# A nanobody at the aromatic pocket of a parvulin-like PPIase

A phenylalanine sits on a loop of this target, a parvulin-like PPIase, beside a pocket lined by histidines, leucines and a methionine. In the starting design, a nanobody reached into that pocket with CDR3, while CDR1 and CDR2 lay along its rim.

Target sequence: MTKQISASHILISTENLPPDEAQRKIKKLKQRISQGETFAQVAREASSCPSSARGGSLGTFAKGQMVPEFEEVAFALEPGEISEPVKTEFGYHLILRQT

Starting nanobody: EVQLVESGGGLVQAGDSLRLSCTASGRTLINYAVAWFRQAPGKEREFVSVIEMIDGSTDYADSVRGRFSISADSAKNTVYLQMNSLKPEDTAVYYCAVRHSFRTDTSLRPSNFDHWGQGTQVTVSS

The two are predicted to dock like this:
Amino acid sequence: MTKQISASHILISTENLPPDEAQRKIKKLKQRISQGETFAQVAREASSCPSSARGGSLGTFAKGQMVPEFEEVAFALEPGEISEPVKTEFGYHLILRQT
Amino acid sequence: EVQLVESGGGLVQAGDSLRLSCTASGRTLINYAVAWFRQAPGKEREFVSVIEMIDGSTDYADSVRGRFSISADSAKNTVYLQMNSLKPEDTAVYYCAVRHSFRTDTSLRPSNFDHWGQGTQVTVSS
């Protein structure tokens, strides 16, 4: 049986932003969440991905269905856990595993 | 990686309807924008319609708005293009293509789409 998880993310794109600056921004967003803002609220305000309209939700997926760097981290998280910043070709991510 | 297969094309009369399908394998479509493009003989490939799978938003070229409808069946990893009130001008090879939803450039140029199906021929006779 193929394992599936559900997760949300926040993306700070490096398309038009230097990687160092994107990294600093995503770290600040993690700090805001640790200090009491919800992941979903921060995603709606700051994420570069269309999923921001849904609080960052990406739904349910199996291995092989996301970009490798994202997937490796997401499947290693426990439900409810938020990742450290993850770099992909698109920019820097925070990942919240939901189930 | 993601592979796309179109189906449903054929020869029809003006005024008829057809439904095209685009089925993906290798990756779930939820993290993609899925678009239909078409190319008539001697012409450039042109945008027809798009659906952003993650939020369900859609858009259409003006030439097809009101006649064509894009929809998805996520369980089947498939996107449909319902083409009503077909005109001879709709004759073309129709392609499905995908762009990853994490890209911030959402322009509807063919060069902004990373993976393409082989195309399906639609011919509308008068």
């Amino acid at each position: 049986m193929t394992k599936q998880i559900s997760a949300s993310h926040i993306l700070i794109s490096t398309e038009n932003l230097p990687p160092d600056e994107a990294q600093r921004k995503i770290k600040k967003l993690k700090q805001r969440i640790s200090q009491g803002e919800t992941f979903a609220q921060v995603a709606r305000e700051a994420s570069s991905c269309p999923s921001s309209a849904r609080g960052g939700s990406l739904g349910t997926f199996a291995k092989g269905q996301m970009v490798p760097e994202f997937e490796e981290v997401a499947f290693a998280l426990e439900p409810g856990e938020i990742s450290e910043p993850v770099k992909t070709e698109f920019g820097y991510h925070l990942i919240l595993r939901q189930t | 990686e993601v592979q796309l297969v179109e189906s449903g094309g054929g020869l029809v009369q003006a005024g008829d309807s057809l439904r095209l399908s685009c089925t993906a394998s290798g990756r779930t479509l939820i993290n993609y924008a899925v678009a239909w493009f078409r190319q008539a003989p001697g012409k450039e490939r042109e945008f027809v319609s798009v659906i952003e799978m993650i939020d369900g938003s859609t858009d259409y070229a003006d030439s097809v708005r009101g006649r064509f409808s894009i929809s998805a069946d996520s369980a089947k990893n498939t996107v449909y293009l319902q083409m009503n009130s077909l005109k001879p001008e709709d004759t073309a090879v129709y392609y499905c293509a995908v762009r990853h939803s994490f890209r911030t450039d959402t322009s509807l140029r063919p060069s902004n789409f990373d993976h393409w199906g082989q195309g399906t021929q639609v011919t509308v006779s008068s």

Every structure and binding change here was predicted by a computational model, and none was observed in an experiment. Residues are numbered sequentially along each chain, with no antibody scheme. All changes were made to the nanobody, and each variant was compared with its parent, the best design up to that point.

## CDR1 beside the target's L58 and M66

The nanobody's N31, in CDR1, rested against the target's M66. Introducing N31I lowered predicted binding. The model could not place this variant with confidence. Isoleucine might seem a natural partner for methionine, but the position may need asparagine's polar amide.

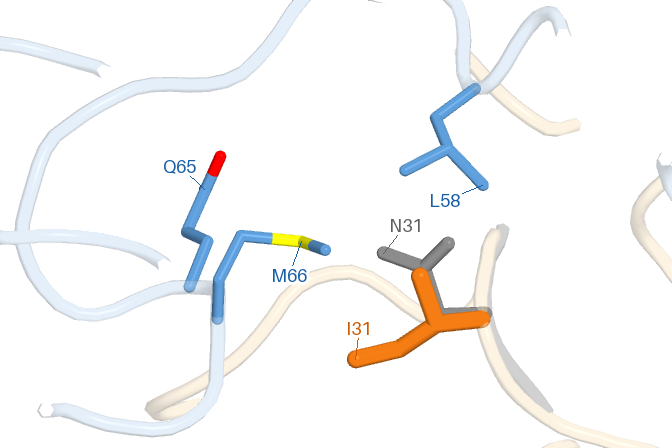
N31I overlaid on the parent's pose near L58, Q65 and M66, with the old side chain gray, the new one orange and target residues blue. In every panel, a dashed line is a polar contact in that particular model; some don't hold up in repeat predictions, and the text doesn't count them.

Next door, the nanobody's I30 only grazed the target's L58. Once I30L was introduced, predicted binding was neither tighter nor weaker, and the parent stayed. Leucine brushed the target's L58 and T60, while the nanobody's I54 lost touch with L58. Rearranging the same carbon atoms apparently offered little.

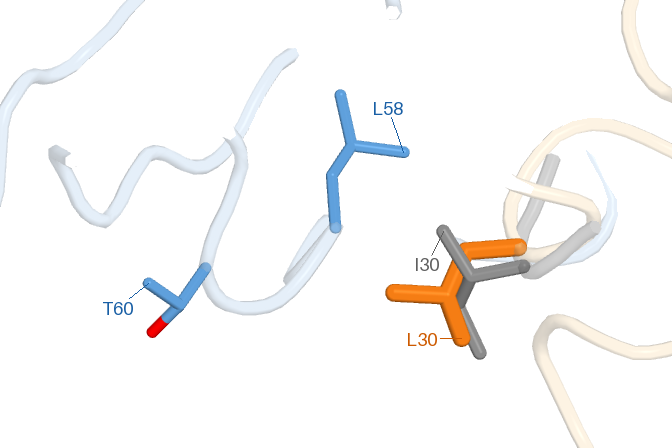
I30L beside the target's L58 and T60.

I30E put an acid in place of that same lightly engaged isoleucine, and it worsened binding in the model. No reliable pose emerged. A carboxylate is costly to strip of water, and the target's L58 could probably offer it nothing in return.

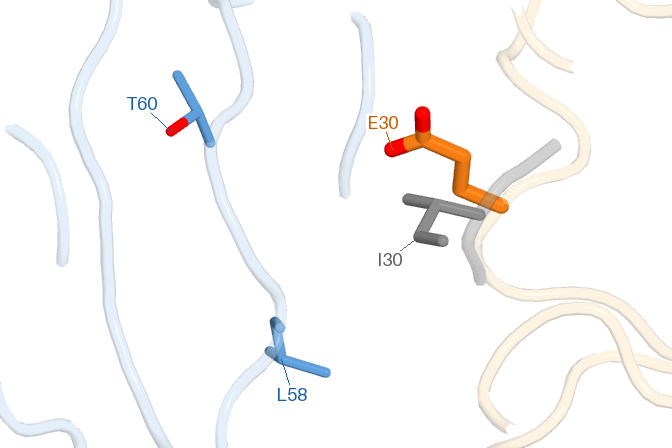
I30E beside the target's L58 and T60.

## CDR3 in the pocket, with its neighbors

The nanobody's F102, in CDR3, sat among the target's H9, L11, C49, L58, F90 and H93. Its I54, in CDR2, touched the target's P50, S51 and L58 and made a backbone hydrogen bond to R54. With I54L+F102S, predicted binding came out far weaker, and the pose was uncertain. Serine would leave much of the pocket empty, though the two changes could not be judged separately.

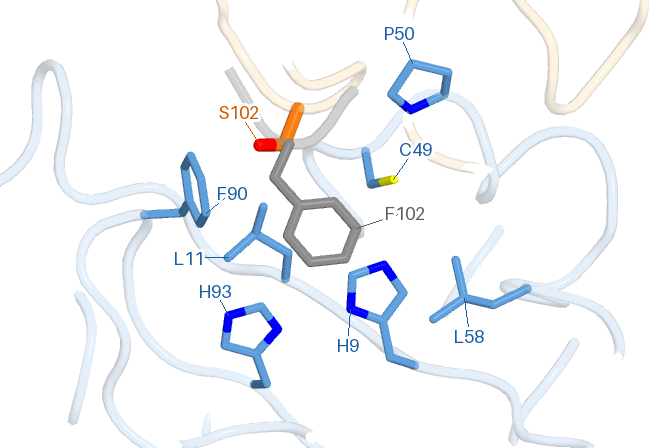
F102S overlaid on the parent's pose among the target's H9, L11, C49, L58, F90 and H93.

F102T replaced the same pocket-filling ring, this time alone. Introducing it sharply lowered predicted binding and left no dependable pose. Threonine is short and partly polar, so it probably could not span the walls that phenylalanine had touched.

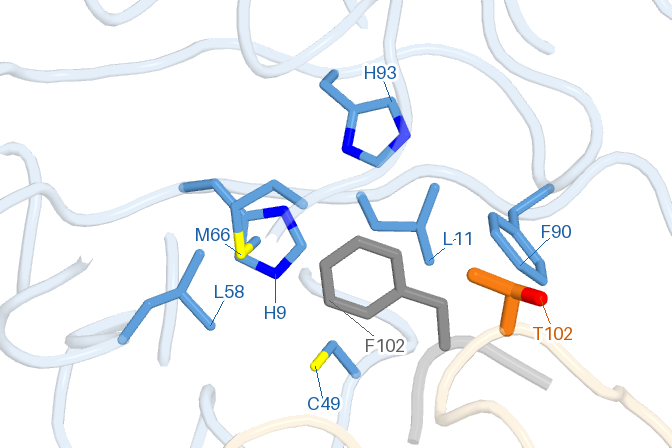
F102T overlaid on the parent's pose among the target's H9, L11, L58, F90 and H93.

The nanobody's T28, in CDR1, lay against the target's Q65, and its R103, in CDR3, against the target's F90. Once T28Y+R103V was introduced, the design became a much weaker binder in the model, which settled on no clear arrangement. Tyrosine may have crowded the CDR1 edge, or valine may have lacked arginine's reach and charge.

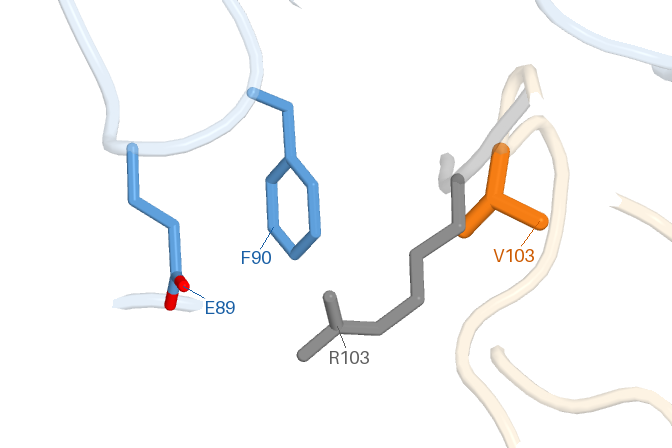
R103V overlaid on the parent's pose near the target's E89 and F90.

## CDR1 along the target's L58 to M66 stretch

N31W swapped the small amide touching the target's M66 for a large double ring, and it worsened predicted binding. The variant could not be docked convincingly. As with isoleucine, extra hydrophobic surface seemed a poor trade for the amide, and bulk may have added to the problem.

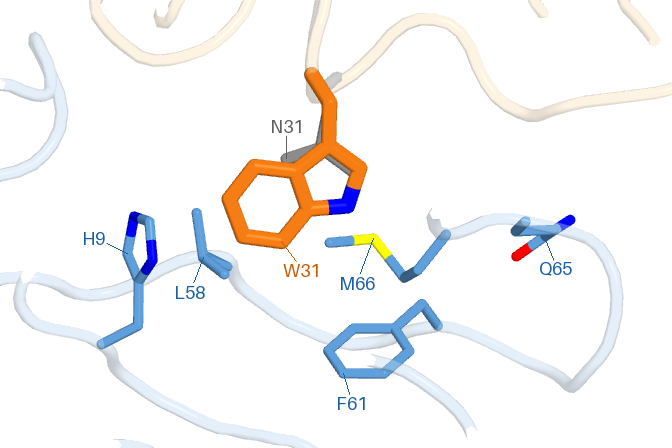
N31W overlaid on the parent's pose near the target's L58, F61, Q65 and M66.

The nanobody's I30 still had just its faint contact with the target's L58. With I30Y, predicted binding came out far stronger, and this variant became the parent. Tyrosine hydrogen-bonded to the backbone of the target's L58 and T60 and nestled against F61, Q65 and M66. A ring tipped with a hydroxyl can both fill space and satisfy backbone groups, which probably explains why it did what leucine and glutamate had not.

The wider interface shifted too. The nanobody's D55 gained a salt bridge to the target's R54, and its F102 reached the target's F70. Meanwhile its R27 let go of the target's G64 and Q65, and its E52 left the target's P50.

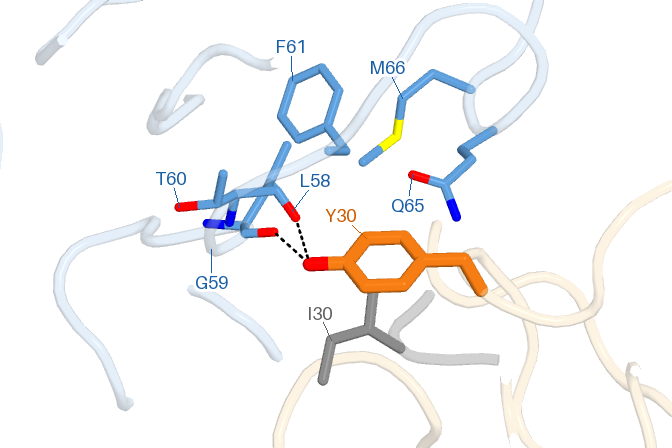
I30Y among the target's L58, T60, F61, Q65 and M66.

## The pocket and its rim

Further along CDR3, T104 hydrogen-bonded to the target's E15, and T106 touched the target's P50. Introducing T104Y+T106I left predicted binding about where it was, so neither change was kept. The tyrosine lay against the target's S13, E15, N16 and S48, with a backbone hydrogen bond to E15 and a hydrogen bond to N16. The isoleucine stayed on P50, and the nanobody's F102 picked up the target's C49. These added contacts brought no evident benefit.

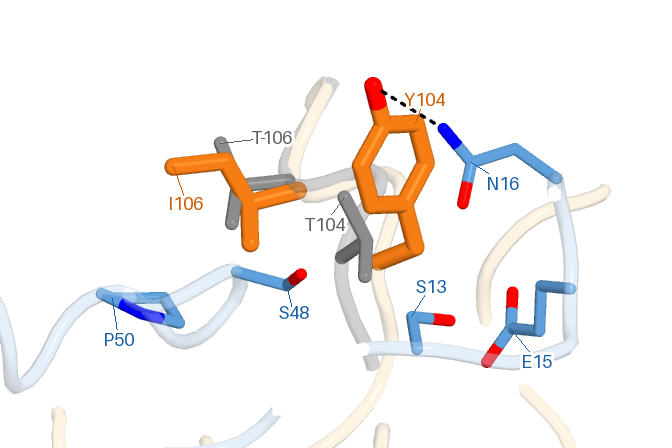
T104Y+T106I near the target's S13, E15, N16, S48 and P50.

In this parent, the nanobody's F102 was surrounded by the target's H9, L58, F70, F90 and H93. Once F102M was introduced, predicted binding became far weaker, with no trustworthy pose. Methionine is large and hydrophobic, but also flexible. Taken with threonine, the result suggested that this ring-lined pocket prefers a flat, rigid aromatic.

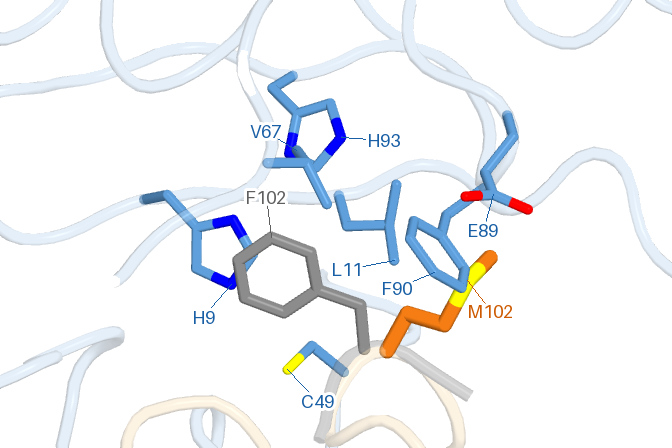
F102M overlaid on the parent's pose among the target's H9, L11, V67, F90 and H93.

N31L exchanged the asparagine on the target's M66 for a nonpolar residue of similar shape, and it worsened binding in the model. Leucine kept the M66 contact. Elsewhere, the nanobody's F102 gained the target's C49, and its T106 lost the target's P50. Since even a close shape match fell short, polarity looked like the missing ingredient at position 31.

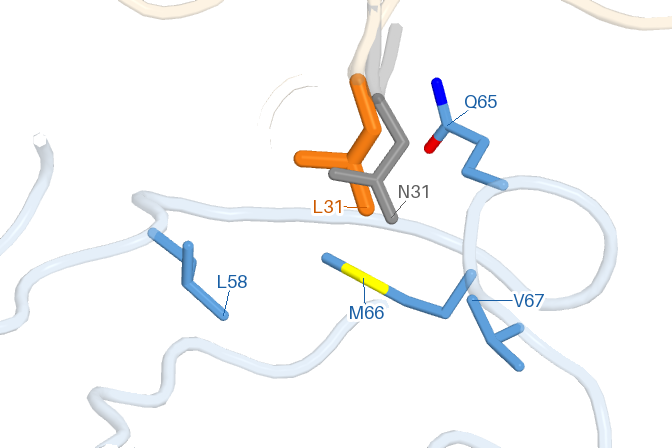
N31L near the target's L58, Q65, M66 and V67.

In CDR2, I54 now leaned only on the target's L58. With I54Y, predicted binding came out far weaker. Tyrosine still touched L58, but the neighboring nanobody residue, D55, no longer lay snugly against the target's R54. The larger ring may have disturbed the seating of the loop.

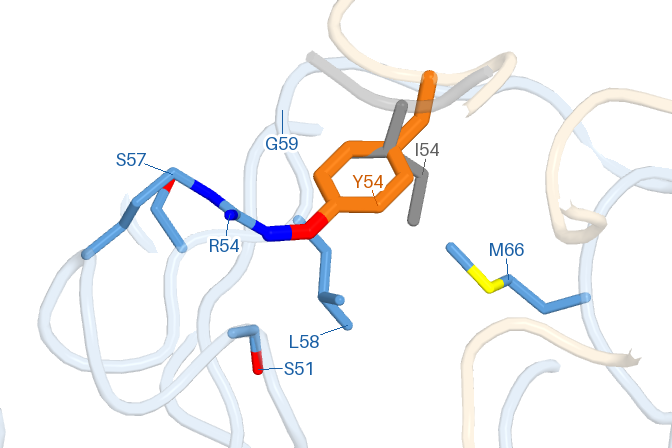
I54Y near the target's S51, R54, S57 and L58.

The nanobody's H100, in CDR3, rested on the target's F90. Introducing H100N greatly lowered predicted binding. Asparagine still reached F90, so the contacts did not explain the drop. One possibility is that histidine's ring suits an aromatic partner better than a small amide does.

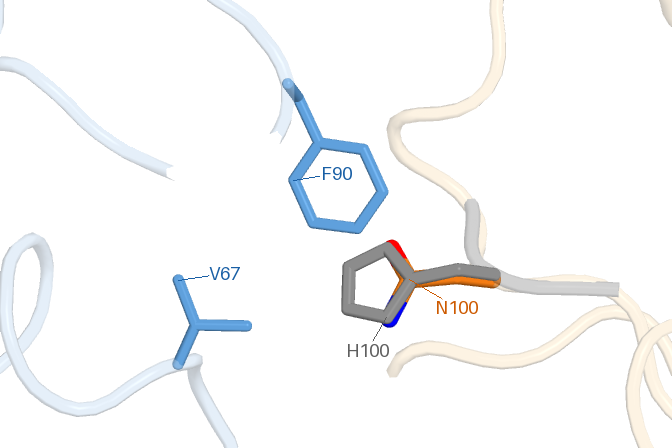
H100N beside the target's V67 and F90.

## Charged residues around the site

In CDR2, D55 lay against the target's R54 and formed a salt bridge with it. Once D55N was introduced, the design became a much weaker binder in the model, and its placement was uncertain. Asparagine keeps aspartate's shape but drops its charge, which pointed to the salt bridge as the important feature.

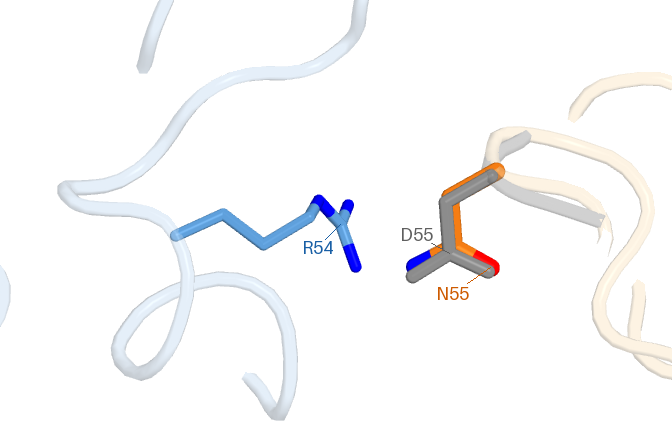
D55N overlaid on the parent's pose beside the target's R54.

R103Y replaced the CDR3 arginine touching the target's F90, and it severely worsened predicted binding. The model found no convincing pose. An aromatic neighbor evidently did not guarantee a place for another ring. The positive charge may have mattered, with the target's acidic E15 nearby, which would also fit the earlier variant containing valine.

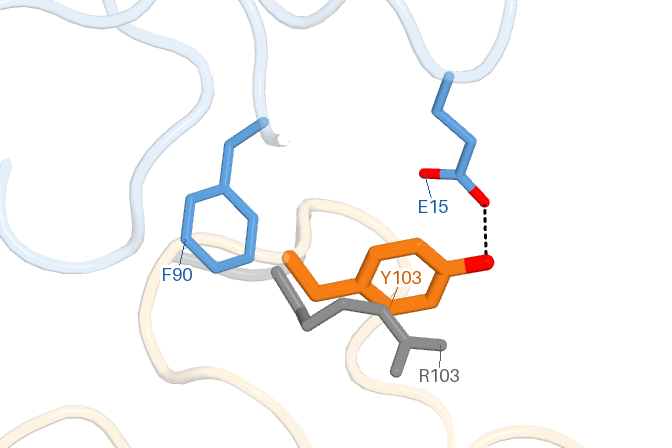
R103Y near the target's E15 and F90.

D55L removed the acid paired with the target's R54 in favor of a hydrophobic side chain. With it, predicted binding came out far weaker. Leucine still touched R54 but could form no salt bridge, and the nanobody's T28 lost the target's Q65. Like asparagine, it suggested that contact could not substitute for charge here.

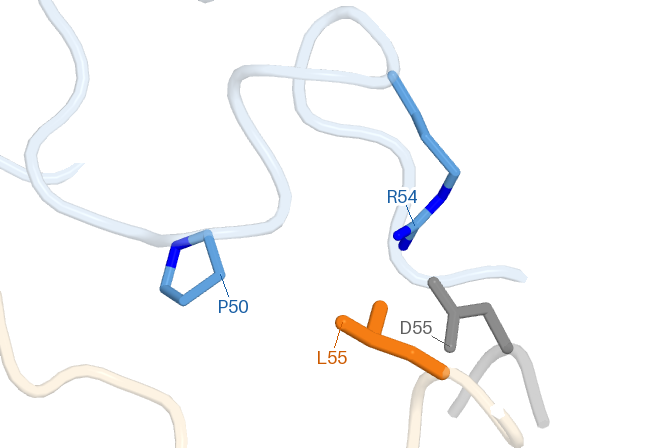
D55L near the target's P50 and R54.

## The flanks at the target's Q65, E15 and M66

In CDR1, T28 sat against the target's Q65. Introducing T28S raised predicted binding, and the change was carried forward. Serine kept the contact and added a hydrogen bond to Q65. Shedding a methyl group may have let the hydroxyl settle more easily, consistent with a position that has little use for bulk.

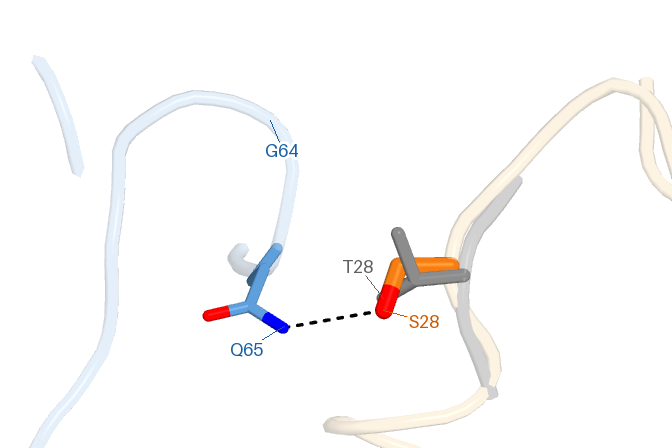
T28S beside the target's G64 and Q65.

The nanobody's M53, in CDR2, had no consistent contact with the target, and its D105, in CDR3, just brushed the target's E15. Once M53L+D105S was introduced, the design became a tighter binder in the model and took over as parent. Neither new residue engaged the target steadily, and the nanobody's S28 lost its hydrogen bond to the target's Q65, so the contacts did not explain the gain. Removing an acid near E15 may have eased repulsion, but neither change was tested alone.

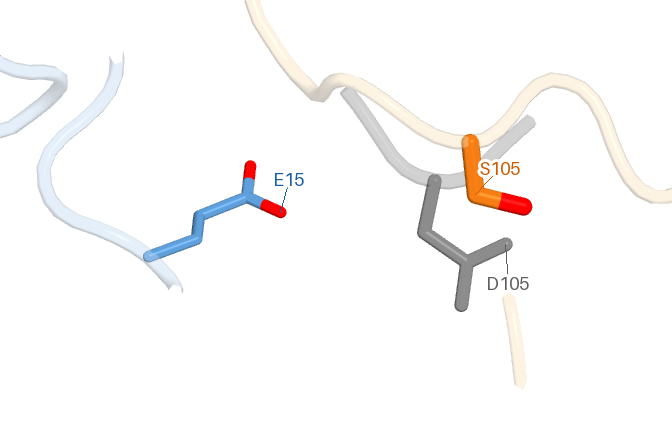
D105S beside the target's E15.

In CDR1, Y30 hydrogen-bonded to the backbone of the target's L58 and T60 and touched F61, Q65 and M66. Its neighbor N31 lay on the target's M66 and now also hydrogen-bonded to the target's V67 backbone. Y30F+N31G changed both and drastically worsened predicted binding, leaving no secure pose. The pair removed the hydroxyl and the amide together, so either loss, or glycine's flexibility, could have been responsible.

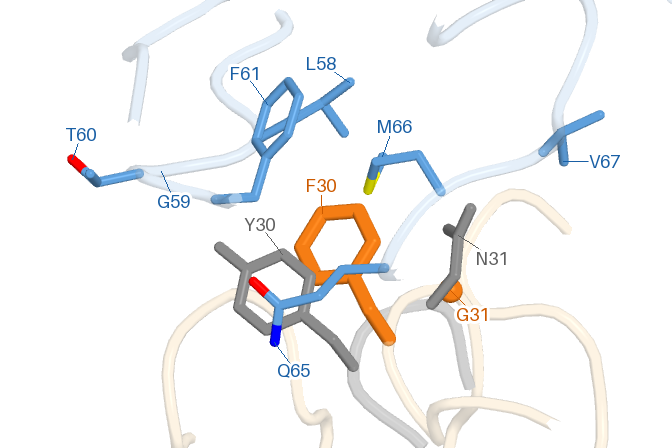
Y30F+N31G overlaid on the parent's pose near the target's L58, T60, F61, Q65, M66 and V67.

## The whole interface

The best design overall carried T28S+I30Y+M53L+D105S. Its interface was modelled with confidence, and its predicted binding was far stronger than that of the starting nanobody.

Final nanobody: EVQLVESGGGLVQAGDSLRLSCTASGRSLYNYAVAWFRQAPGKEREFVSVIELIDGSTDYADSVRGRFSISADSAKNTVYLQMNSLKPEDTAVYYCAVRHSFRTSTSLRPSNFDHWGQGTQVTVSS

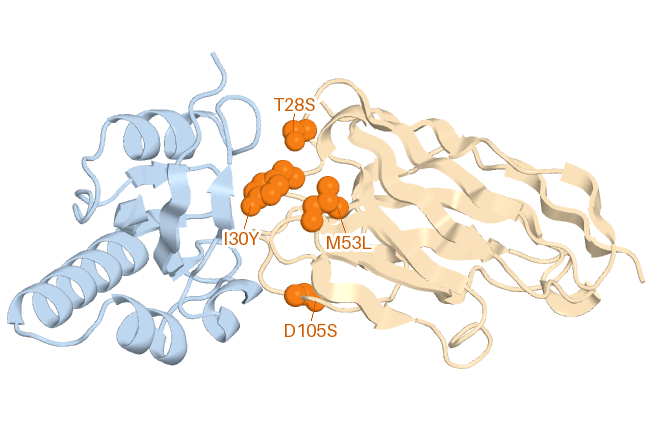
The final complex, with the target pale blue, the nanobody pale orange and the side chains that differ from the start as orange spheres.

## What this target wants from a binder

The predictions favored two aromatic anchors. One was the nanobody's F102, which ended up among the target's H9, L58, M66, V67, F70, F90 and H93. The other was its Y30, which combined a ring against the target's F61, Q65 and M66 with hydrogen bonds to the backbone of L58 and T60.

Around these, the model preferred asparagine at nanobody position 31 for the target's M66 and V67, isoleucine at 54 for L58, and histidine at 100 for F90. It also favored complementary charges: the nanobody's D55 paired with the target's R54, and its R103 ended in a salt bridge with the target's E15. A small serine suited position 28, beside the target's Q65. Leucine at 53 and serine at 105 were favored as a pair, while 104 and 106 tolerated larger residues together without gain.

The predictions argued against small or flexible replacements at nanobody position 102, an acid at 30, hydrophobic residues at 31, a bulky ring at 54, and giving up the ring at 100 or the charge at 55 or 103. Extra hydrophobic bulk alone did not help in the model, and the large gain came where a ring both filled space and found hydrogen-bond partners.